Engineer: The target is a TlpA family protein disulfide reductase from Pseudomonadota.

Target sequence: MNSGTRGQRRFFLGALLCCLLQSAWAFKEGAPAPAVEAKTLDGKSFKLSGEMGRVVIVNFWASWCAPCRQEMPALESYYQLHKAEGLRVLAISMDEPADDATVRELMRAYGFPAALQRDADFKAYGRIWRMPMTFVIDRQGVLRKDGSVGEPKVDLPLLEKIVTPLLQAAN

Starting nanobody, numbered sequentially: DVQLVESGGGVVQPGGSLRLSCVASGYNVGTGSVGWYRQAPGKEREKVAHIFSDGSTYYADSAKGRFTISRDESKNTVYLQMNSLRPEDTAAYYCRAFDDEVFSSYWGQGTLVTVSS

Co-folded model of the target and the binder:
Amino acid sequence: MNSGTRGQRRFFLGALLCCLLQSAWAFKEGAPAPAVEAKTLDGKSFKLSGEMGRVVIVNFWASWCAPCRQEMPALESYYQLHKAEGLRVLAISMDEPADDATVRELMRAYGFPAALQRDADFKAYGRIWRMPMTFVIDRQGVLRKDGSVGEPKVDLPLLEKIVTPLLQAAN
Amino acid sequence: DVQLVESGGGVVQPGGSLRLSCVASGYNVGTGSVGWYRQAPGKEREKVAHIFSDGSTYYADSAKGRFTISRDESKNTVYLQMNSLRPEDTAAYYCRAFDDEVFSSYWGQGTLVTVSS
Repeated sequence: MNSGTRGQRRFFLGALLCCLLQSAWAFKEGAPAPAVEAKTLDGKSFKLSGEMGRVVIVNFWASWCAPCRQEMPALESYYQLHKAEGLRVLAISMDEPADDATVRELMRAYGFPAALQRDADFKAYGRIWRMPMTFVIDRQGVLRKDGSVGEPKVDLPLLEKIVTPLLQAAN
Repeated sequence: DVQLVESGGGVVQPGGSLRLSCVASGYNVGTGSVGWYRQAPGKEREKVAHIFSDGSTYYADSAKGRFTISRDESKNTVYLQMNSLRPEDTAAYYCRAFDDEVFSSYWGQGTLVTVSS
């Protein structure tokens, strides 16, 4: 009896495993950066999708957050030094409307663009549950620093270590 | 349960002074982040001063040089010393405490300041 033991078995465990692997991937370093767009305080438009070829820093902060305010001078110094080399910075304020005027007043000291949270779409970054959070995105739109993990603050040594090589990379 | 109770408001002549107090319970002002806000009739609420968790301070341009924010950990109280008061300082004054760990804040009930001759 040479027939009848062959079955067309499709192994569906692979499909289930693929679904589980996909659900574990919100965003991570080495993958495409989450989308973000905003209208900045000066009325200009920012869209991450339009920044290909540039290194982008996306920073989440609030006026009431002491470590956020402590890092701003370093971020400003770094921005001024490198903005002509294809560096873009977007600082999104998580402040509620009662602090809008405070945000505008604070940002007069800094040259990098900022946006109010209601003027920004950052849904792809998930819940902003701590601050500061600083994300670094390379010239190809790939996430190189996940601001939701590790040390919240940035300083000049960290920016030089992480961002400067990305600016110097051939594009 | 976080509660904030403001006091020290009142009627004062232009050029006068008032000291507002914000007594906290369920919240440690010594390590906290606390702001004073005001709302004049027909206006939106605005921050006038803030004392951060690291003890540094912020003042709105309208308050710089006239207002001083401070805290007393032993009384769990944040103060706003208001000097050289002007009619445009007339408002309800509120304190607001921020909780970094749960990304939320709490408001007091407010105390009224009237600056008039």

Analyst: All structures and binding outcomes here are computed predictions, not measurements.

Engineer: The first step makes Tyr59Asn and Phe98Gly in the binder. Tyr59 in CDR2 grazes target Glu105, and Phe98 in CDR3 rests on target Trp64. How does that look for binding?

Analyst: Poor; predicted binding deteriorates. Neither new residue holds a contact, and binder Asp100 also leaves Trp64. Glycine has no side chain to cover that tryptophan, which may contribute.

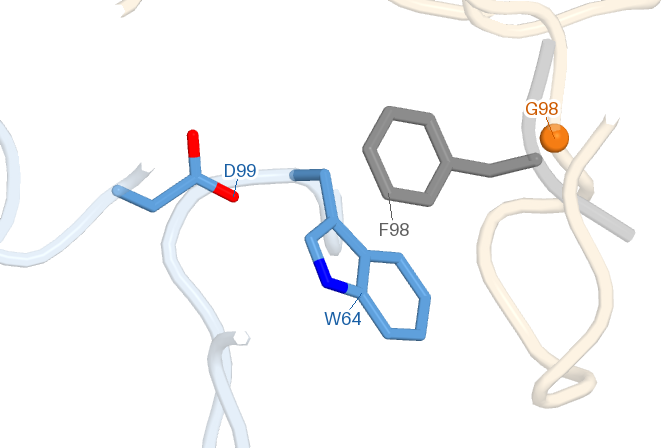
Phe98Gly near target Trp64 and Asp99, with the old side chain gray, the new residue orange and target residues blue. The close-ups each come from a single predicted structure, whose polar contacts are dashed; only those that persist from model to model count as bonds in the text.

Engineer: Phe52 in CDR2 lies against target Trp64, Ala66 and Arg69, while Arg96 in CDR3 forms salt bridges with target Glu96 and Asp99. Is Phe52Leu with Arg96Thr likely to strengthen binding?

Analyst: No, it probably weakens it greatly, and no reliable pose emerges. Losing either the aromatic face or the positive charge could be responsible.

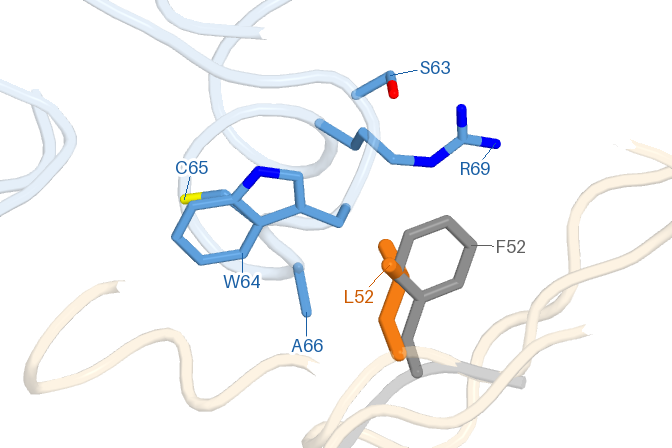
Phe52Leu, overlaid on the earlier pose, near target Trp64, Ala66 and Arg69.

Engineer: Ser33 in CDR1 hydrogen-bonds to the backbone of target Trp64, and His50 in CDR2 leans on that residue. I'm curious whether Ser33Ala with His50Tyr holds the target more firmly.

Analyst: No, far less firmly in the prediction, with no trustworthy placement. Alanine lacks the bonding hydroxyl, and the larger tyrosine may crowd Trp64.

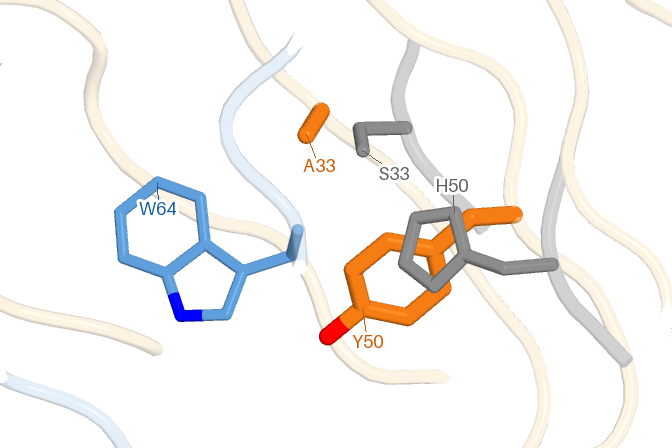
Ser33Ala and His50Tyr beside target Trp64.

Engineer: Ser33Ile and Arg96His alter that same backbone bond and those salt bridges. Is this variant worse at binding than the starting design?

Analyst: Yes, it is predicted to be far worse, and its pose is uncertain. Isoleucine's side chain cannot hydrogen-bond, and the shorter, mostly neutral histidine is probably a poor partner for two acids.

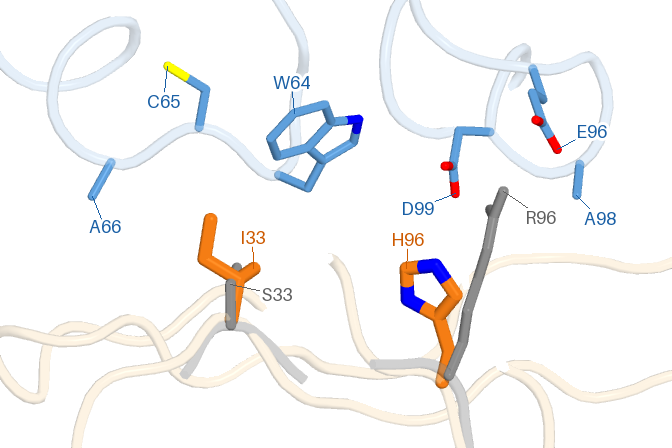
Ser33Ile and Arg96His, overlaid on the earlier pose, near target Trp64, Glu96 and Asp99.

Engineer: Ser53 in CDR2 brushes target Ala66, and Asp100 in CDR3 sits against target Trp64. Would Ser53Met with Asp100Val strengthen the grip?

Analyst: No, the modelled grip weakens sharply, leaving no dependable pose. Methionine may be too long there, or valine may distort the loop.

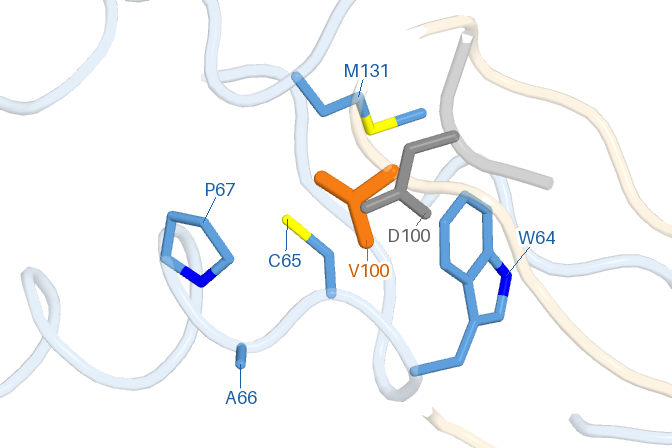
Asp100Val near target Trp64, Ala66 and Pro67.

Engineer: Phe98 rests on target Trp64, while Glu101 in CDR3 has no lasting contact. Explain briefly how Phe98His with Glu101Tyr changes binding.

Analyst: It boosts predicted binding, and this becomes the current lead. His98 stays on Trp64. Tyr101 nestles against target Pro67, Pro132 and Pro152, and forms a backbone-to-backbone hydrogen bond with Met131. Aromatic rings stack well on prolines, which could explain the gain, though both mutations arrive together and neighbouring contacts shift too.

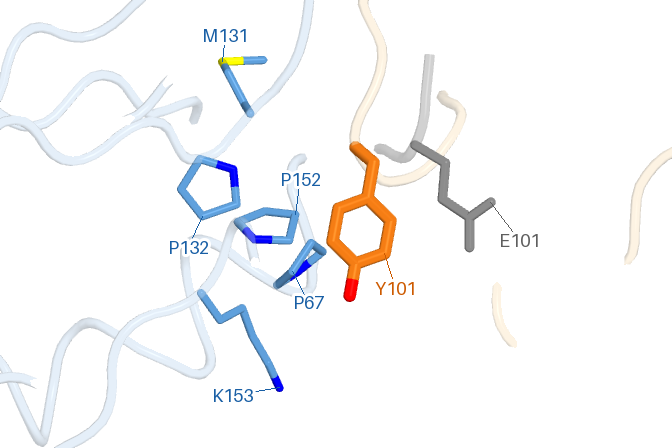
Glu101Tyr near target Pro67, Met131, Pro132 and Pro152, with the old binder overlaid on the new pose.

Engineer: Ser33 now both bonds to and lies against target Trp64, and Phe52 touches target Ser63, Trp64 and Arg69. How do Ser33Asp and Phe52His look for binding?

Analyst: Poor; computed binding deteriorates. Asp33 gains a salt bridge with Arg69 but loses the backbone bond, while His52 hydrogen-bonds to Arg69 and leaves Ser63 and Trp64. Engaging the arginine apparently fails to repay those losses.

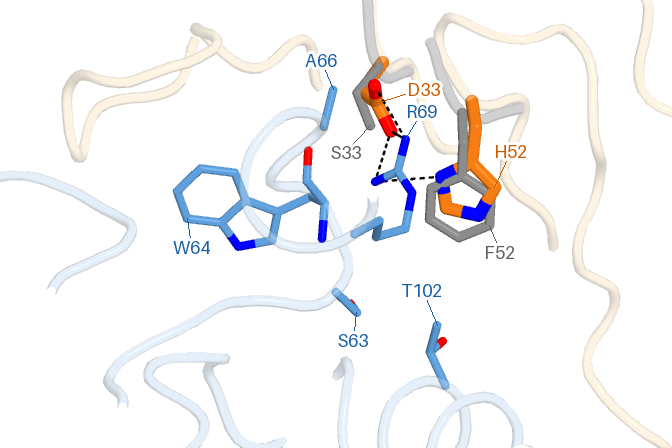
Ser33Asp and Phe52His near target Ser63, Trp64 and Arg69.

Engineer: Asp54 in CDR2 skims target Arg69, and Tyr101 occupies the target's proline patch. Is Asp54Phe with Tyr101Ile likely to strengthen binding?

Analyst: No, it probably weakens it considerably. Phe54 settles against Arg69, but binder Phe52 and Ser56 lose that residue. Ile101 only grazes target Arg130, giving up the prolines and Met131, so hydrophobicity alone seems insufficient there.

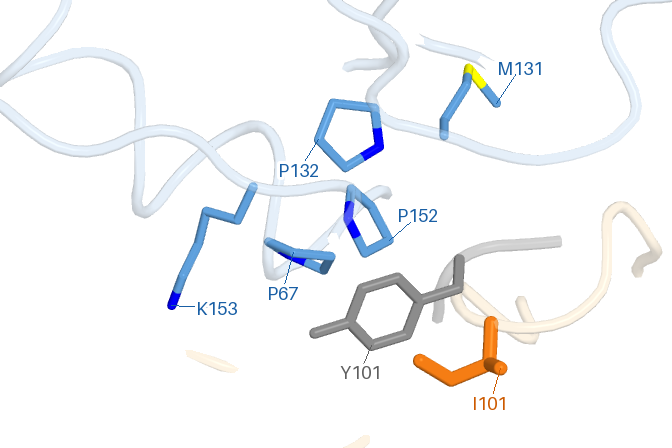
Tyr101Ile near target Pro67, Met131, Pro132 and Pro152.

Engineer: His98 touches target Trp64, and Tyr101 holds the prolines and Met131. Do His98Tyr and Tyr101Glu leave the target bound more firmly than the current lead does?

Analyst: No, less firmly, by prediction. Tyr98 keeps Trp64 and adds a hydrogen bond to target Asp99, but Glu101 makes no stable contact. Vacating the proline patch plausibly outweighs the new bond.

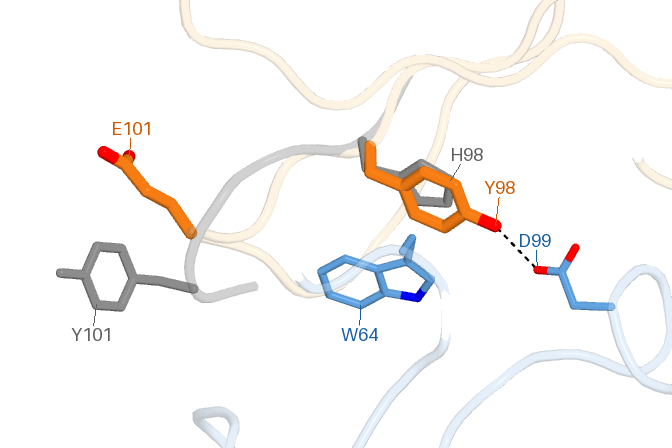
His98Tyr and Tyr101Glu, with target Trp64 and Asp99 drawn and the old binder overlaid on the new pose.

Engineer: His98Tyr now comes with Asp100Ser, replacing residues that touch target Trp64 and Pro67 respectively. Is this variant worse at binding than the current lead?

Analyst: Yes, far worse in the model. Tyr98 again bonds to target Asp99, and Ser100 touches Trp64 instead of Pro67. These modest changes don't explain so large a drop.

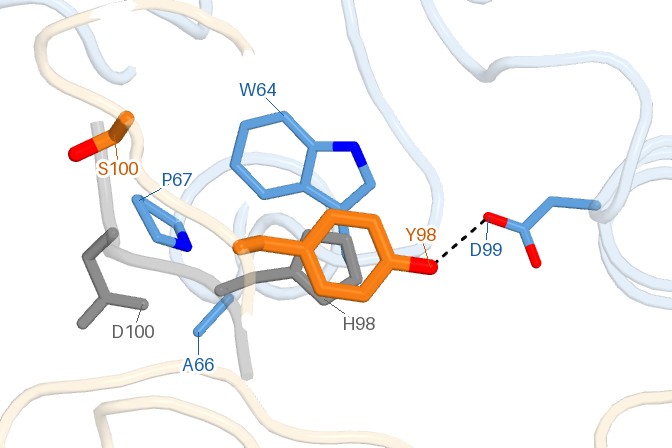
His98Tyr and Asp100Ser near target Trp64, Pro67 and Asp99.

Engineer: Ser33 bonds to target Trp64, and Tyr58 in CDR2 lies along the target helix at Ala101, Thr102 and Glu105. Would Ser33Asp with Tyr58Ser strengthen the grip?

Analyst: No, the predicted grip is much weaker. Asp33 again trades the backbone bond for target Arg69, and binder Phe52 slips off Trp64. Ser58 hardly reaches Thr102, and is probably too small to cover the helix.

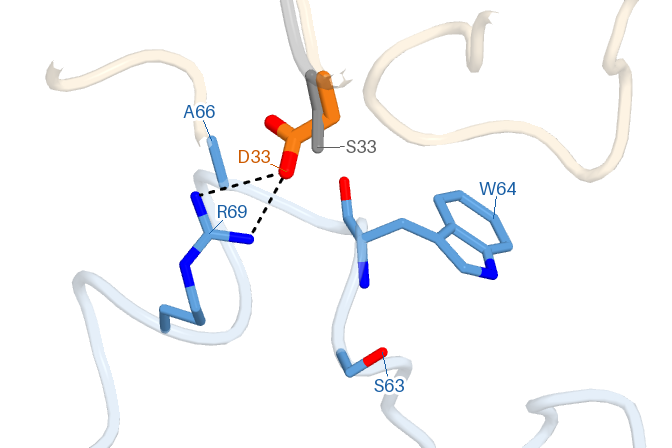
Ser33Asp near target Trp64 and Arg69.

Engineer: Ser33Leu and Tyr101Leu replace the binder's links to target Trp64 and the proline patch. How do they change binding?

Analyst: They erode predicted binding severely. Leu33 touches Trp64 without the hydrogen bond, and Leu101 finds no steady partner. Nonpolar bulk seems to replace neither the hydroxyl nor the flat ring.

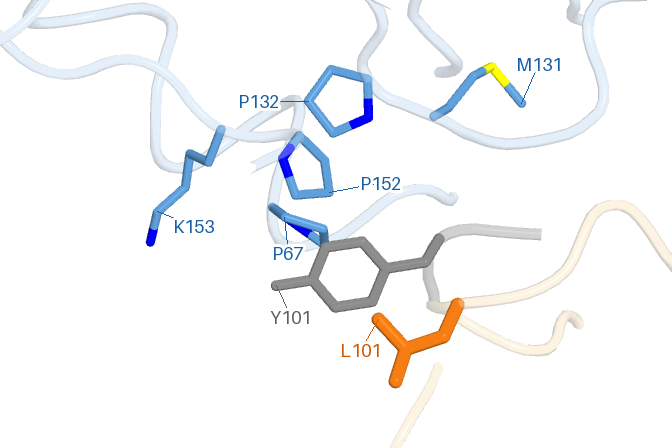
Tyr101Leu near target Pro67, Met131, Pro132 and Pro152.

Engineer: Tyr58 covers target Ala101, Thr102 and Glu105, while Phe103 in CDR3 meets target Trp64, Met94, Ile128, Trp129 and Met131. How do Tyr58Trp and Phe103Met look for binding?

Analyst: Promising: predicted binding improves, making this the current lead. Trp58 keeps the helix contacts and adds a hydrogen bond to Glu105. Met103 retains all its predecessor's partners except Ile128. The broader ring may cover the helix better, or flexible methionine may suit the hydrophobic cluster; their effects can't be separated.

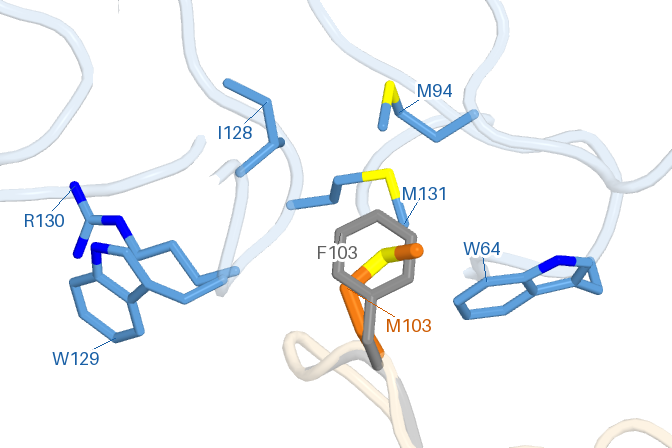
Phe103Met near target Trp64, Met94, Ile128, Trp129 and Met131.

Engineer: Ser33 still bonds to target Trp64, and Tyr101 still sits on the prolines. Is Ser33Gly with Tyr101Leu likely to strengthen binding?

Analyst: No, it probably weakens it. Gly33 loses contact, Leu101 merely brushes target Trp129, and binder Lys47 loses its salt bridge with target Asp99. Removing two anchors may loosen the wider interface.

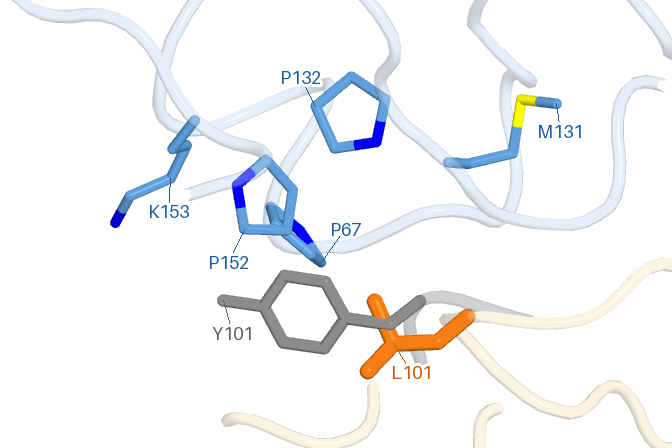
Tyr101Leu beside target Pro67, Met131, Pro132 and Pro152.

Engineer: Ser53 only skims target Ala66, and the binder's own Asp99, in CDR3, only skims target Trp64. I'm curious whether Ser53Thr with Asp99Glu holds the target more firmly.

Analyst: Yes, more firmly in the prediction, so this becomes the current lead. Thr53 rests against Ala66, while Glu99 remains marginal. Binder Lys47 gains a backbone bond with target Ala98 and binder Asp100 regains Pro67, although Met103 leaves Trp64. Threonine's extra methyl may fill a small gap, but neither mutation appears alone.

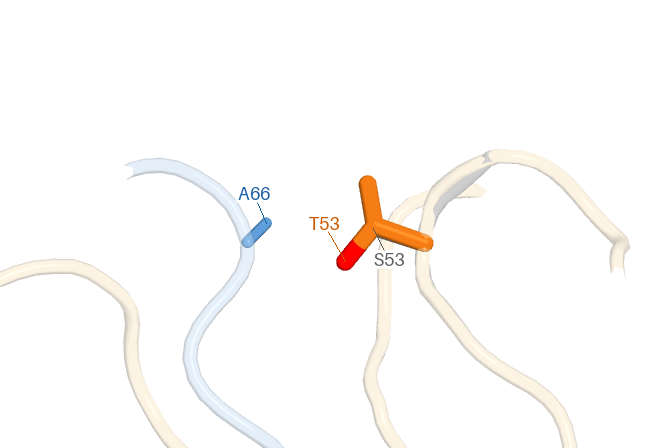
Ser53Thr beside target Ala66.

Engineer: Arg96 pairs with target Glu96 and Asp99, and Tyr101 with the proline patch. Is the Arg96Tyr, Tyr101Leu variant worse at binding than the current lead?

Analyst: Yes, it is predicted to be far worse, with no credible pose. Tyr101Leu variants without this second change keep a pose, which suggests the positive charge at binder position 96 matters.

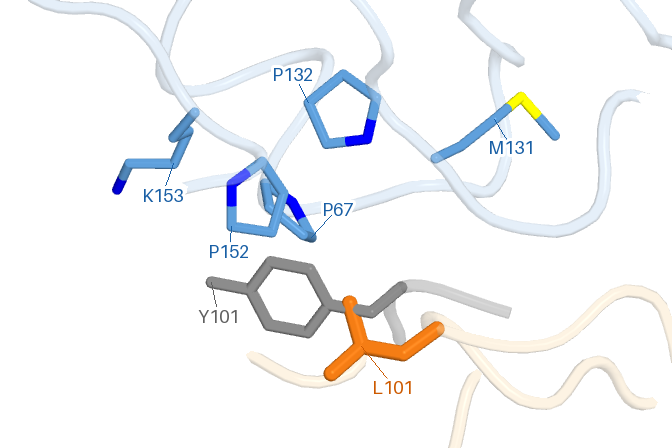
Tyr101Leu with target Pro67, Met131, Pro132 and Pro152.

Engineer: Binder Glu99 grazes target Trp64, and Asp100 touches target Pro67. Would Glu99Lys with Asp100Pro strengthen the grip?

Analyst: No, predicted binding stays roughly where it was, and the current lead stands. Lys99 holds no contact, and Pro100 keeps Pro67. Neither acidic charge appears essential.

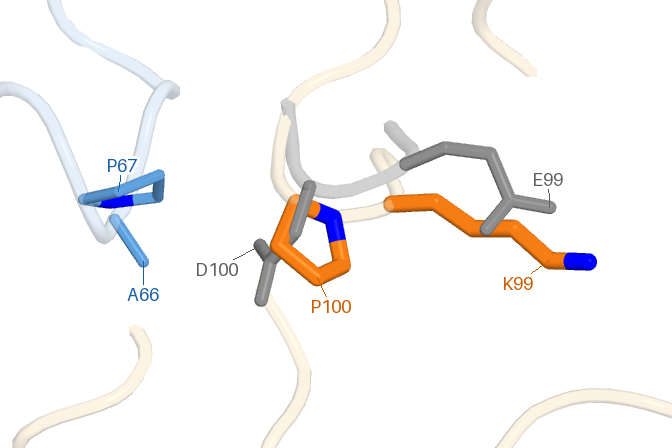
Glu99Lys and Asp100Pro, with target Ala66 and Pro67.

Engineer: Glu99Asp and Tyr101Glu restore two starting residues, replacing a light touch on target Trp64 and the contacts with the prolines and Met131. Explain how that changes binding.

Analyst: It erodes predicted binding. Binder Asp99 still grazes Trp64, but Glu101 holds nothing. Since position 99 seems tolerant, losing the tyrosine is the likelier cause.

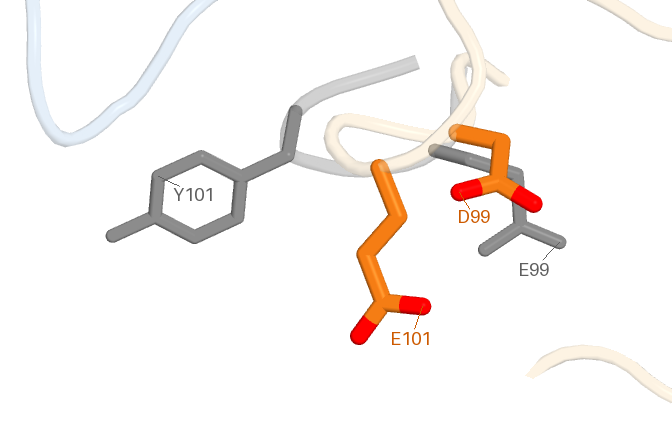
Tyr101Glu and Glu99Asp, with the old binder overlaid on the new pose and no target residue close enough to draw.

Engineer: Which design is best overall?

Analyst: The one carrying Ser53Thr, Tyr58Trp, Phe98His, Asp99Glu, Glu101Tyr and Phe103Met. It is predicted to bind far better than the start, with a confidently modelled interface.

Final sequence: DVQLVESGGGVVQPGGSLRLSCVASGYNVGTGSVGWYRQAPGKEREKVAHIFTDGSTWYADSAKGRFTISRDESKNTVYLQMNSLRPEDTAAYYCRAHEDYVMSSYWGQGTLVTVSS

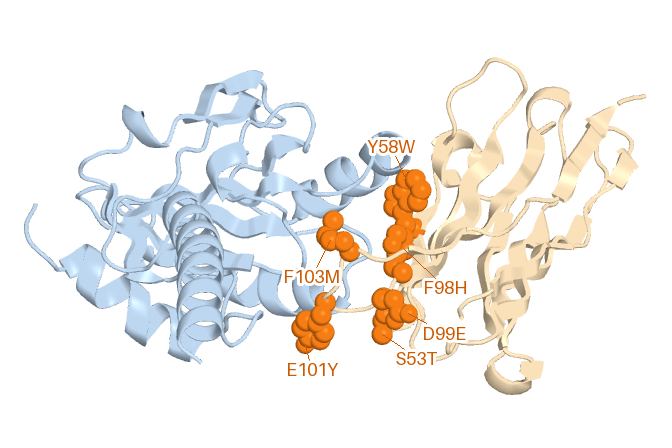
The final complex, with the target pale blue, the binder pale orange and side chains that differ from the start as orange spheres.

Engineer: What does this target want from a binder?

Analyst: With every mutation made in a pair, individual roles are inferred. Around target Trp64, the predictions favor a small hydroxyl at binder position 33 for the backbone bond, and rings from binder His50, Phe52 and His98. They favor binder Arg96 facing target Glu96 and Asp99, with framework Tyr37 and Lys47 also holding that aspartate.

They also favor tyrosine at binder position 101 on the proline patch, a large aromatic at 58 along the helix bearing target Glu105, and a hydrophobe such as methionine at 103 against target Met94, Trp129 and Met131. Compact threonine suits binder position 53, while 99 looks permissive.

The predictions argue against aliphatic or acidic residues at binder position 101, replacing Ser33 or Arg96, shrinking position 58, and gaining contacts with target Arg69 at the expense of Trp64.